# Designing a minibinder against a YdhG-like domain-containing protein

The target is a YdhG-like domain-containing protein: MEPVKITYESIDDYITQAPLEIRKKLEAVRKVIHEAAPEAEEKISYQMPTFFLHGNLVHFAAFKKHIGFYPAPSGIEAFQEELAQYKGAKGSVQFPLDKPLPLDLISRIVKFRAAENREKAAAKAKK

The starting binder is: SVLKFMAKELIEQARKHPEKSSEIMPILLDQIQLIIEYVPNAREEIEELVKAMKKSGANFPKSIIELIKNFLSQ

Backbone model:
Amino acid sequence: MEPVKITYESIDDYITQAPLEIRKKLEAVRKVIHEAAPEAEEKISYQMPTFFLHGNLVHFAAFKKHIGFYPAPSGIEAFQEELAQYKGAKGSVQFPLDKPLPLDLISRIVKFRAAENREKAAAKAKK
Amino acid sequence: SVLKFMAKELIEQARKHPEKSSEIMPILLDQIQLIIEYVPNAREEIEELVKAMKKSGANFPKSIIELIKNFLSQ
Repeated sequence: MEPVKITYESIDDYITQAPLEIRKKLEAVRKVIHEAAPEAEEKISYQMPTFFLHGNLVHFAAFKKHIGFYPAPSGIEAFQEELAQYKGAKGSVQFPLDKPLPLDLISRIVKFRAAENREKAAAKAKK
Repeated sequence: SVLKFMAKELIEQARKHPEKSSEIMPILLDQIQLIIEYVPNAREEIEELVKAMKKSGANFPKSIIELIKNFLSQ
């Protein structure tokens, strides 16, 4: 049998298909990203919830035991001290589902990334 | 697994859009690490991904290549 649908049309579609017990956490992540970057557009990239602001801003996804957060390598690097407590890699960090989500930290990372994207767009417009 | 299908999508996107490689490769690395850590038949899935990577013709960073080599040599 082929896997259950792995093509998502929107973040709503993604969350509706997620296990019921994690939907509130997915909505919390979605909400904090939107509040941190209200001008960002929602989309799906790489079959993941994605926010776009002058380019891809952040992605997130639900896995068996964690939410994966992908704020680009610059977002990880800028917050490496506060992210050291979490499993991660150059461009990713894992937030365990069995613990409270660090919503304030997510907000600050998104604001940092939004500022980077706006600066890059503004620099491009000057040329 | 779902992880394998996500990784295959990332490999296809790297083929279709070489200009997005710097964005794609950290995510792909993460998916491969998760397969190795959590998927019971990880070796079989990683071997499938290697076939997809070769078929794609895309260039993959050393970090991904070495992770796969180290895992498969066990």

All structures and changes in binding described here are computed predictions, not experimental observations.

## The surface around target Tyr46

The first step makes the edit Glu23Gln in the binder, and for binding to the target it is predicted to be highly detrimental. In the parent, the best design so far, Glu23 projects from helix 2 and hydrogen-bonds to target Tyr46, Asn56 and His59. Glutamine is similar in size, yet the variant cannot be placed reliably on the target. This polar site probably needs the carboxylate's charge or its ability to accept hydrogen bonds at either oxygen, and Glu23 stays.

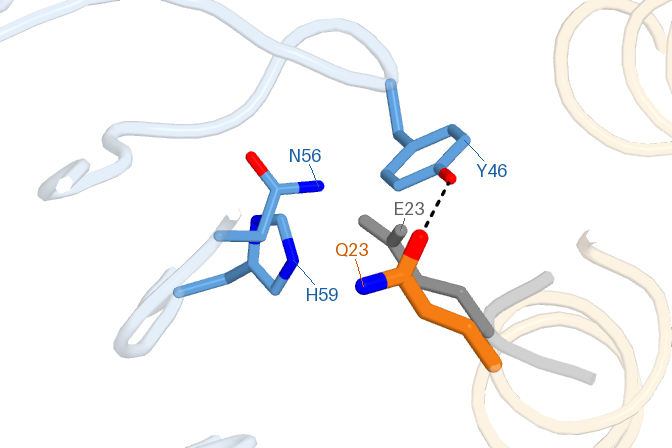
Glu23Gln is shown with the old side chain in gray, the new one in orange, and target Tyr46, Asn56 and His59 in blue. These views use one predicted model apiece and draw its polar contacts as dashes; the text follows the consensus of the predictions, so the two can differ.

The predicted verdict on Phe5Tyr/Gln13Arg is reduced binding. In the parent's helix 1, Phe5 rests against target Ile6 and Gln13 against target Tyr46. A new hydroxyl or a long, charged side chain might suit these largely nonpolar partners poorly, but the variant's placement is too uncertain to tell. Neither edit is kept.

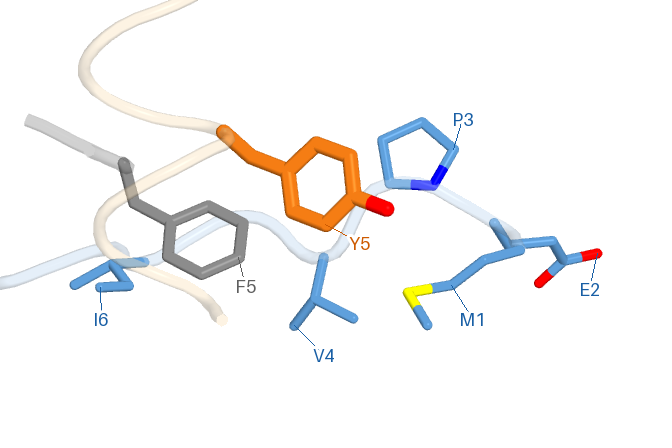
Phe5Tyr is shown with target Met1, Glu2, Pro3, Val4 and Ile6.

According to the prediction, the Val2Phe/Gln13Ala variant binds the target better than the parent. Binder Val2 has no lasting contact, whereas Phe2 grazes target Ile6 and Tyr8, and the small Ala13 still meets target Tyr46. Elsewhere, binder Pro26 settles against target Gly91, while binder Phe5 leaves target Ile6 and binder Asp30 loses its hydrogen bond to target Ser92. The benefit could come from added nonpolar surface, an easier fit against Tyr46, or both. The pair is carried forward.

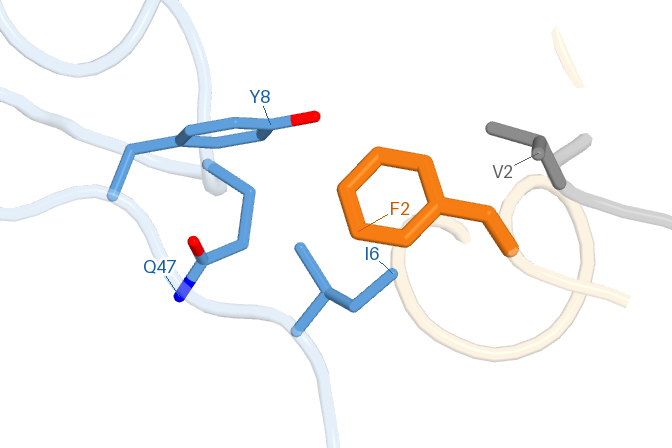
Val2Phe is shown with target Ile6, Tyr8 and Gln47.

The next step models Glu9Ile, which appears to enhance binding. Glu9, in helix 1, only brushes target Gln47, while isoleucine packs against both Gln47 and Tyr46. A branched hydrocarbon probably covers this surface better than a carboxylate, which is costly to remove from water. Ile9 joins the parent.

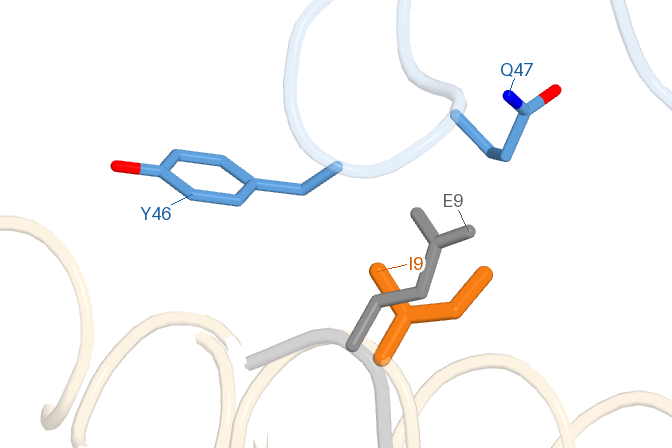
Glu9Ile is shown with target Tyr46 and Gln47.

For binding to the target, Lys16Gln is computed to be detrimental. Neither side chain at this helix 1 position touches the target consistently, so the contacts do not explain the result. Lys16 is retained.

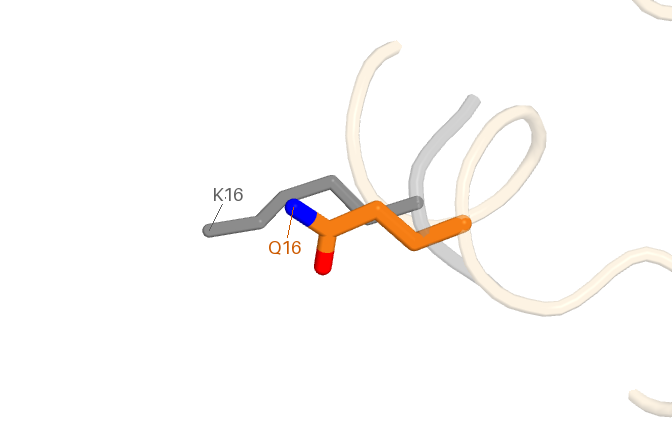
Lys16Gln is shown, with no target residue near enough to draw.

## The face of binder helix 2

The modeled verdict on Ile9Glu/Ile27Lys is sharply reduced binding. The first edit gives up the isoleucine that lies against target Tyr46 and Gln47. The second puts a charge where Ile27 nestles among target Tyr46, Met48, His59 and Tyr70. No dependable bound arrangement emerges. Burying lysine there is probably costly, although its effect cannot be separated from the reversal at position 9. Both isoleucines stay.

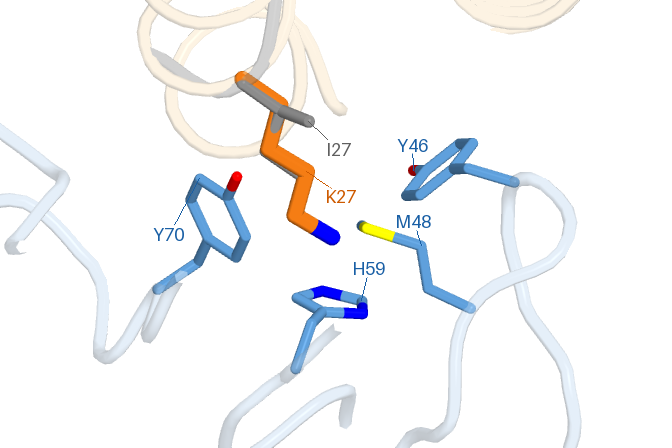
Ile27Lys is shown with target Tyr46, Met48, His59 and Tyr70, with the variant laid onto the parent's pose.

The Ala13Trp/Leu34Phe variant is predicted to bind far worse than the parent. Binder Ala13 sits against target Tyr46, and binder Leu34 against target Phe63 and His66. Both edits add bulk where the surfaces already meet, so crowding is plausible, but there is no trustworthy model of the complex to show where. The parent is unchanged.

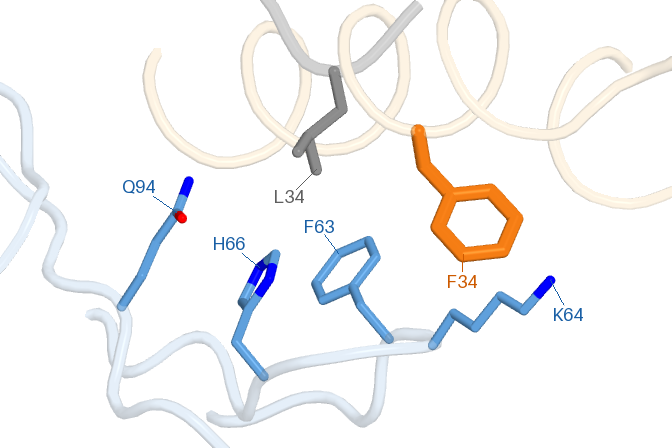
Leu34Phe is shown with target Phe63, Lys64, His66 and Gln94.

Modeled on its own, Ile27Gly appears to impair binding severely. Glycine removes the side chain that fills the space among target Tyr46, Met48, His59 and Tyr70, and the binder no longer has a well-defined position on the target. Glycine also tends to destabilize helices, so lost packing and a looser helix 2 may both contribute. Ile27 remains.

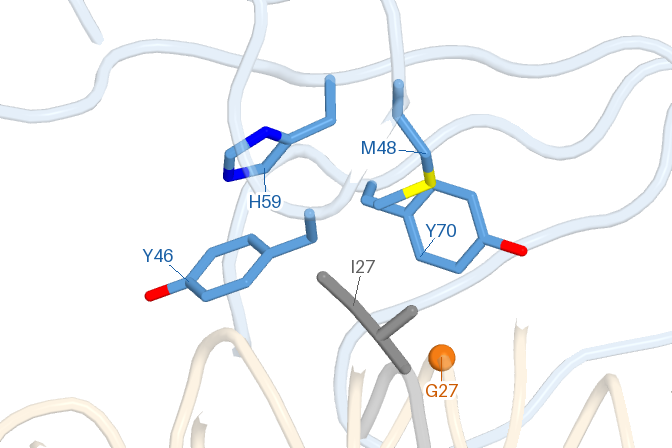
Ile27Gly is shown with target Tyr46, Met48, His59 and Tyr70.

For binding to the target, Asp30Thr is expected to be detrimental. Binder Asp30 both touches target Tyr70 and hydrogen-bonds to it. Threonine keeps the packing but bonds to target Ser92 instead. The exchange suggests that a carboxylate paired with the tyrosine hydroxyl is worth more here than a neutral bond to serine, and Asp30 is kept.

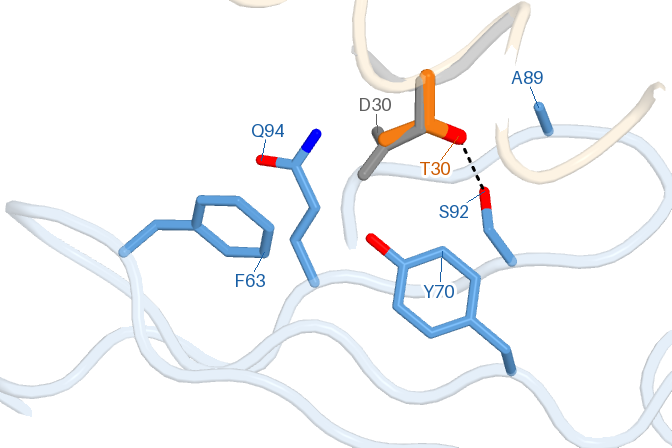
Asp30Thr is shown with target Phe63, Tyr70, Ala89, Ser92 and Gln94.

## The binder's N-terminus and first loop

The computed verdict on Phe2Trp/Lys20Met is essentially unchanged binding. In the current parent, Phe2 lies against target Tyr8, which the larger tryptophan only skims. In the binder's loop, Lys20 grazes target Tyr46, and methionine grazes both Tyr46 and Asn56. Binder Gln31 also gains a hydrogen bond to target Tyr70. These changes may be minor or may cancel, and neither edit is adopted.

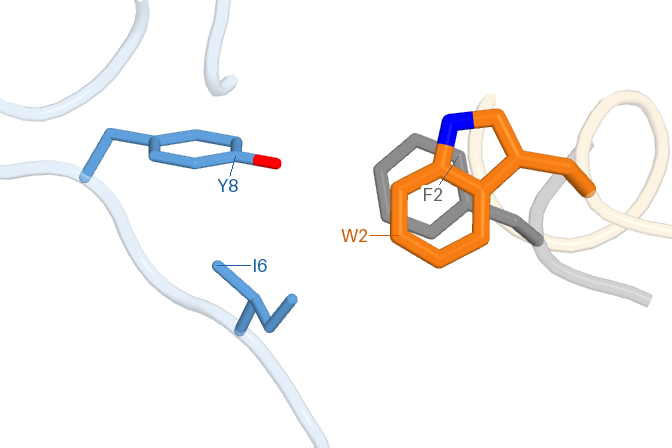
Phe2Trp is shown with target Ile6 and Tyr8.

According to the prediction, the Phe2Pro/Lys20Arg variant binds worse than the parent. The binder shifts, with Pro2 meeting target Phe63 instead of Tyr8. Arg20 trades a light touch on target Tyr46 for a place near the like charge of target Lys43. Binder Ile27 loses its packing with target Tyr70, binder Asp30 moves its hydrogen bond from Tyr70 to the backbone of target Gly91, and binder Pro26 leaves that glycine. Repulsion and the looser hold on Tyr70 could both matter, but neither edit can be blamed alone. Both are dropped.

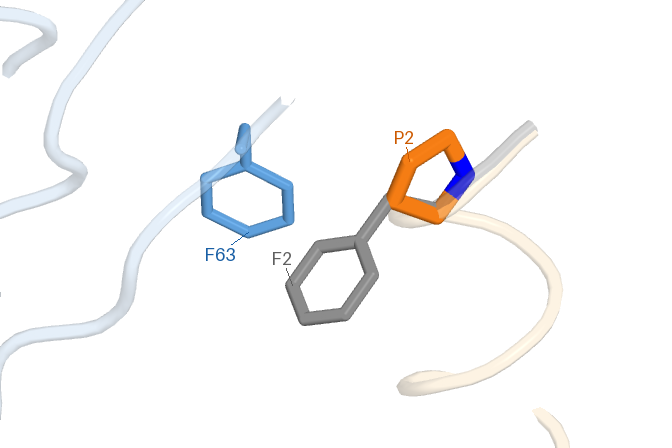
Phe2Pro is shown with target Phe63, with the parent laid onto the new pose.

## Target Phe63 and the edges of the interface

The edit modeled in this step is Leu34Glu, and it appears to enhance binding greatly. Leucine, in helix 2, contacts target Phe63 and His66. Glutamate gives up His66 but stays against Phe63 and hydrogen-bonds to the backbone of target Lys64. Its methylene groups probably preserve useful packing while its carboxylate adds a polar anchor. Meanwhile, binder Asp30 gains contact with target Phe63, binder Met6 moves from target Met48 to Gln47, and binder Phe5 parts from target Lys5. Glu34 is carried forward.

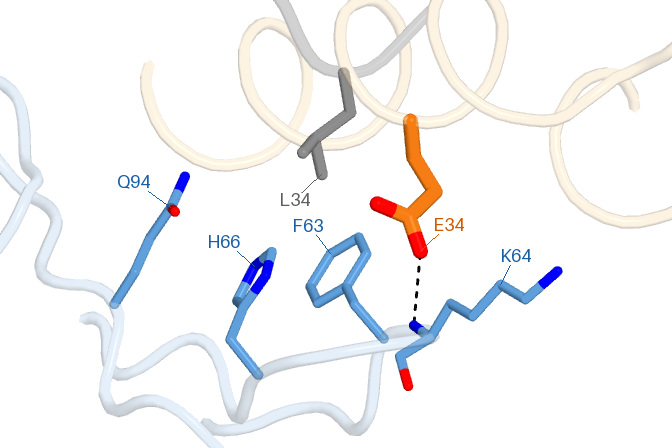
Leu34Glu is shown with target Phe63, Lys64, His66 and Gln94.

For binding to the target, Phe2Ile is predicted to be roughly neutral. Phe2 now reaches target Ile6 and Tyr8, whereas isoleucine reaches only Ile6. An aromatic ring therefore seems dispensable at this edge. With no clear gain, the parent keeps Phe2.

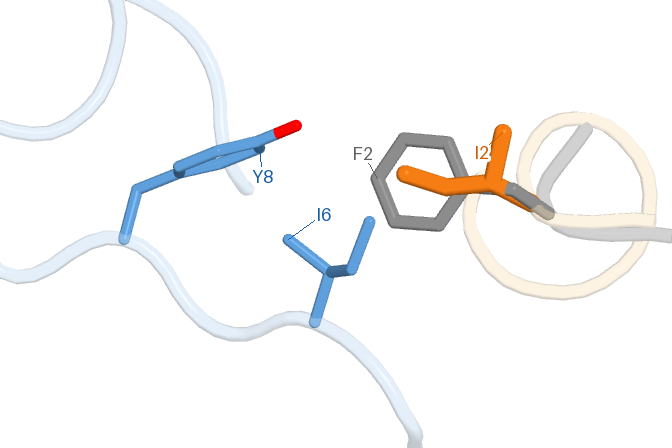
Phe2Ile is shown with target Ile6 and Tyr8.

The predicted verdict on Gln31Val is improved binding. Both side chains reach from helix 2 to target Phe63, but valine offers the ring a compact, nonpolar surface, probably a better match than a flexible amide. Helix 1 also adjusts: binder Leu3 meets target Phe63, binder Phe2 moves from target Ile6 to Gln47, and binder Met6 returns from target Gln47 to Met48. Val31 enters the parent.

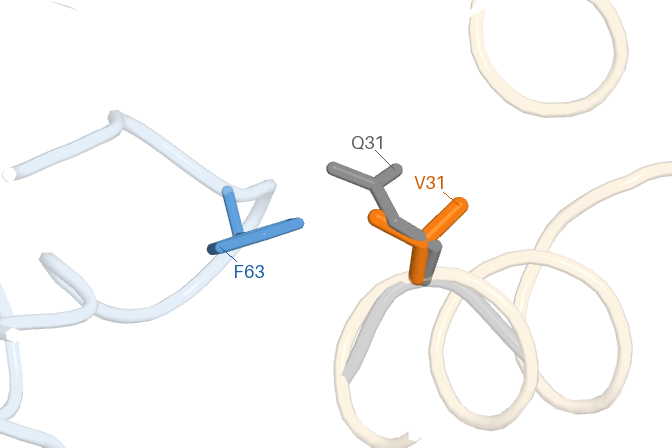
Gln31Val is shown with target Phe63.

The Leu10Val/Glu34Phe variant is computed to bind much worse than the parent. Val10, in helix 1, still touches target Tyr46, as leucine does. Phe34 lies against target Phe63 and His66 but cannot hydrogen-bond to the Lys64 backbone, and binder Phe2 loses target Gln47. Given the effect of Leu34Glu alone, the missing carboxylate is a likely cause, though the shorter Val10 may contribute. Neither edit is retained.

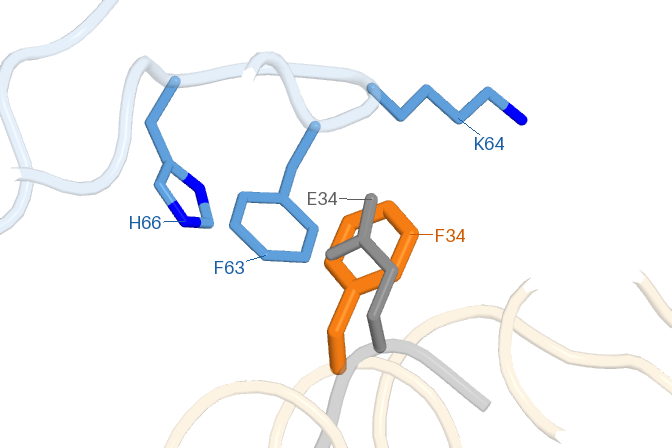
Glu34Phe is shown with target Phe63, Lys64 and His66.

When Ile9Arg/Tyr38Glu is modeled, it appears to impair binding. Binder Ile9 covers target Tyr46, whereas arginine merely brushes target Gln47. Tyr38, in helix 2, lies along target Lys64 and Lys65, while glutamate contacts only Lys64 and forms a salt bridge with it. The new ion pair apparently fails to repay the packing lost at one or both positions, so the parent stands.

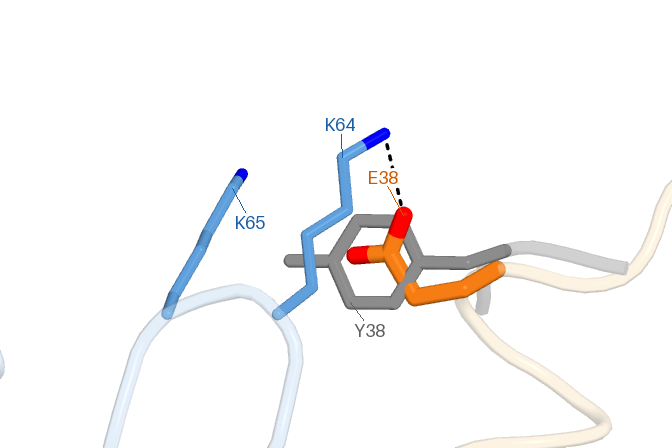
Tyr38Glu is shown with target Lys64 and Lys65.

## The interface as a whole

The best design of the series carries Val2Phe/Glu9Ile/Gln13Ala/Gln31Val/Leu34Glu. It is predicted to bind far better than the starting binder, and its interface is modeled with confidence.

Its sequence is: SFLKFMAKILIEAARKHPEKSSEIMPILLDVIQEIIEYVPNAREEIEELVKAMKKSGANFPKSIIELIKNFLSQ

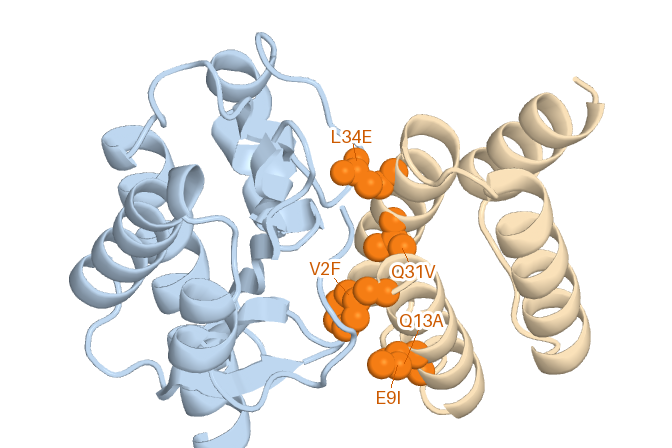
The final complex is shown with the target in pale blue, the binder in pale orange, and the side chains that differ from the start as orange spheres.

The predictions favor a binder that covers the target's aromatic residues with nonpolar side chains of modest size. Binder Ile9, Leu10, Ala13 and Ile24 surround target Tyr46, binder Ile27 fills the space among target Tyr46, Met48, His59 and Tyr70, and binder Leu3 and Val31 meet target Phe63. Binder position 2 is more tolerant, accepting phenylalanine or isoleucine about equally.

They also favor carboxylates with specific hydrogen-bond partners: binder Glu23 with target Tyr46 and Asn56, binder Asp30 with target Tyr70, and binder Glu34 with the backbone of target Lys64.

By the same predictions, the binder edits to avoid are those that neutralize these carboxylates, remove the side chain at position 27, put a charge at position 9 or exchange Lys16 for glutamine. Large residues at 13, lysine at 27, phenylalanine at 34, proline at 2, arginine at 20 and glutamate at 38 are also suspect, though each appears only alongside another edit.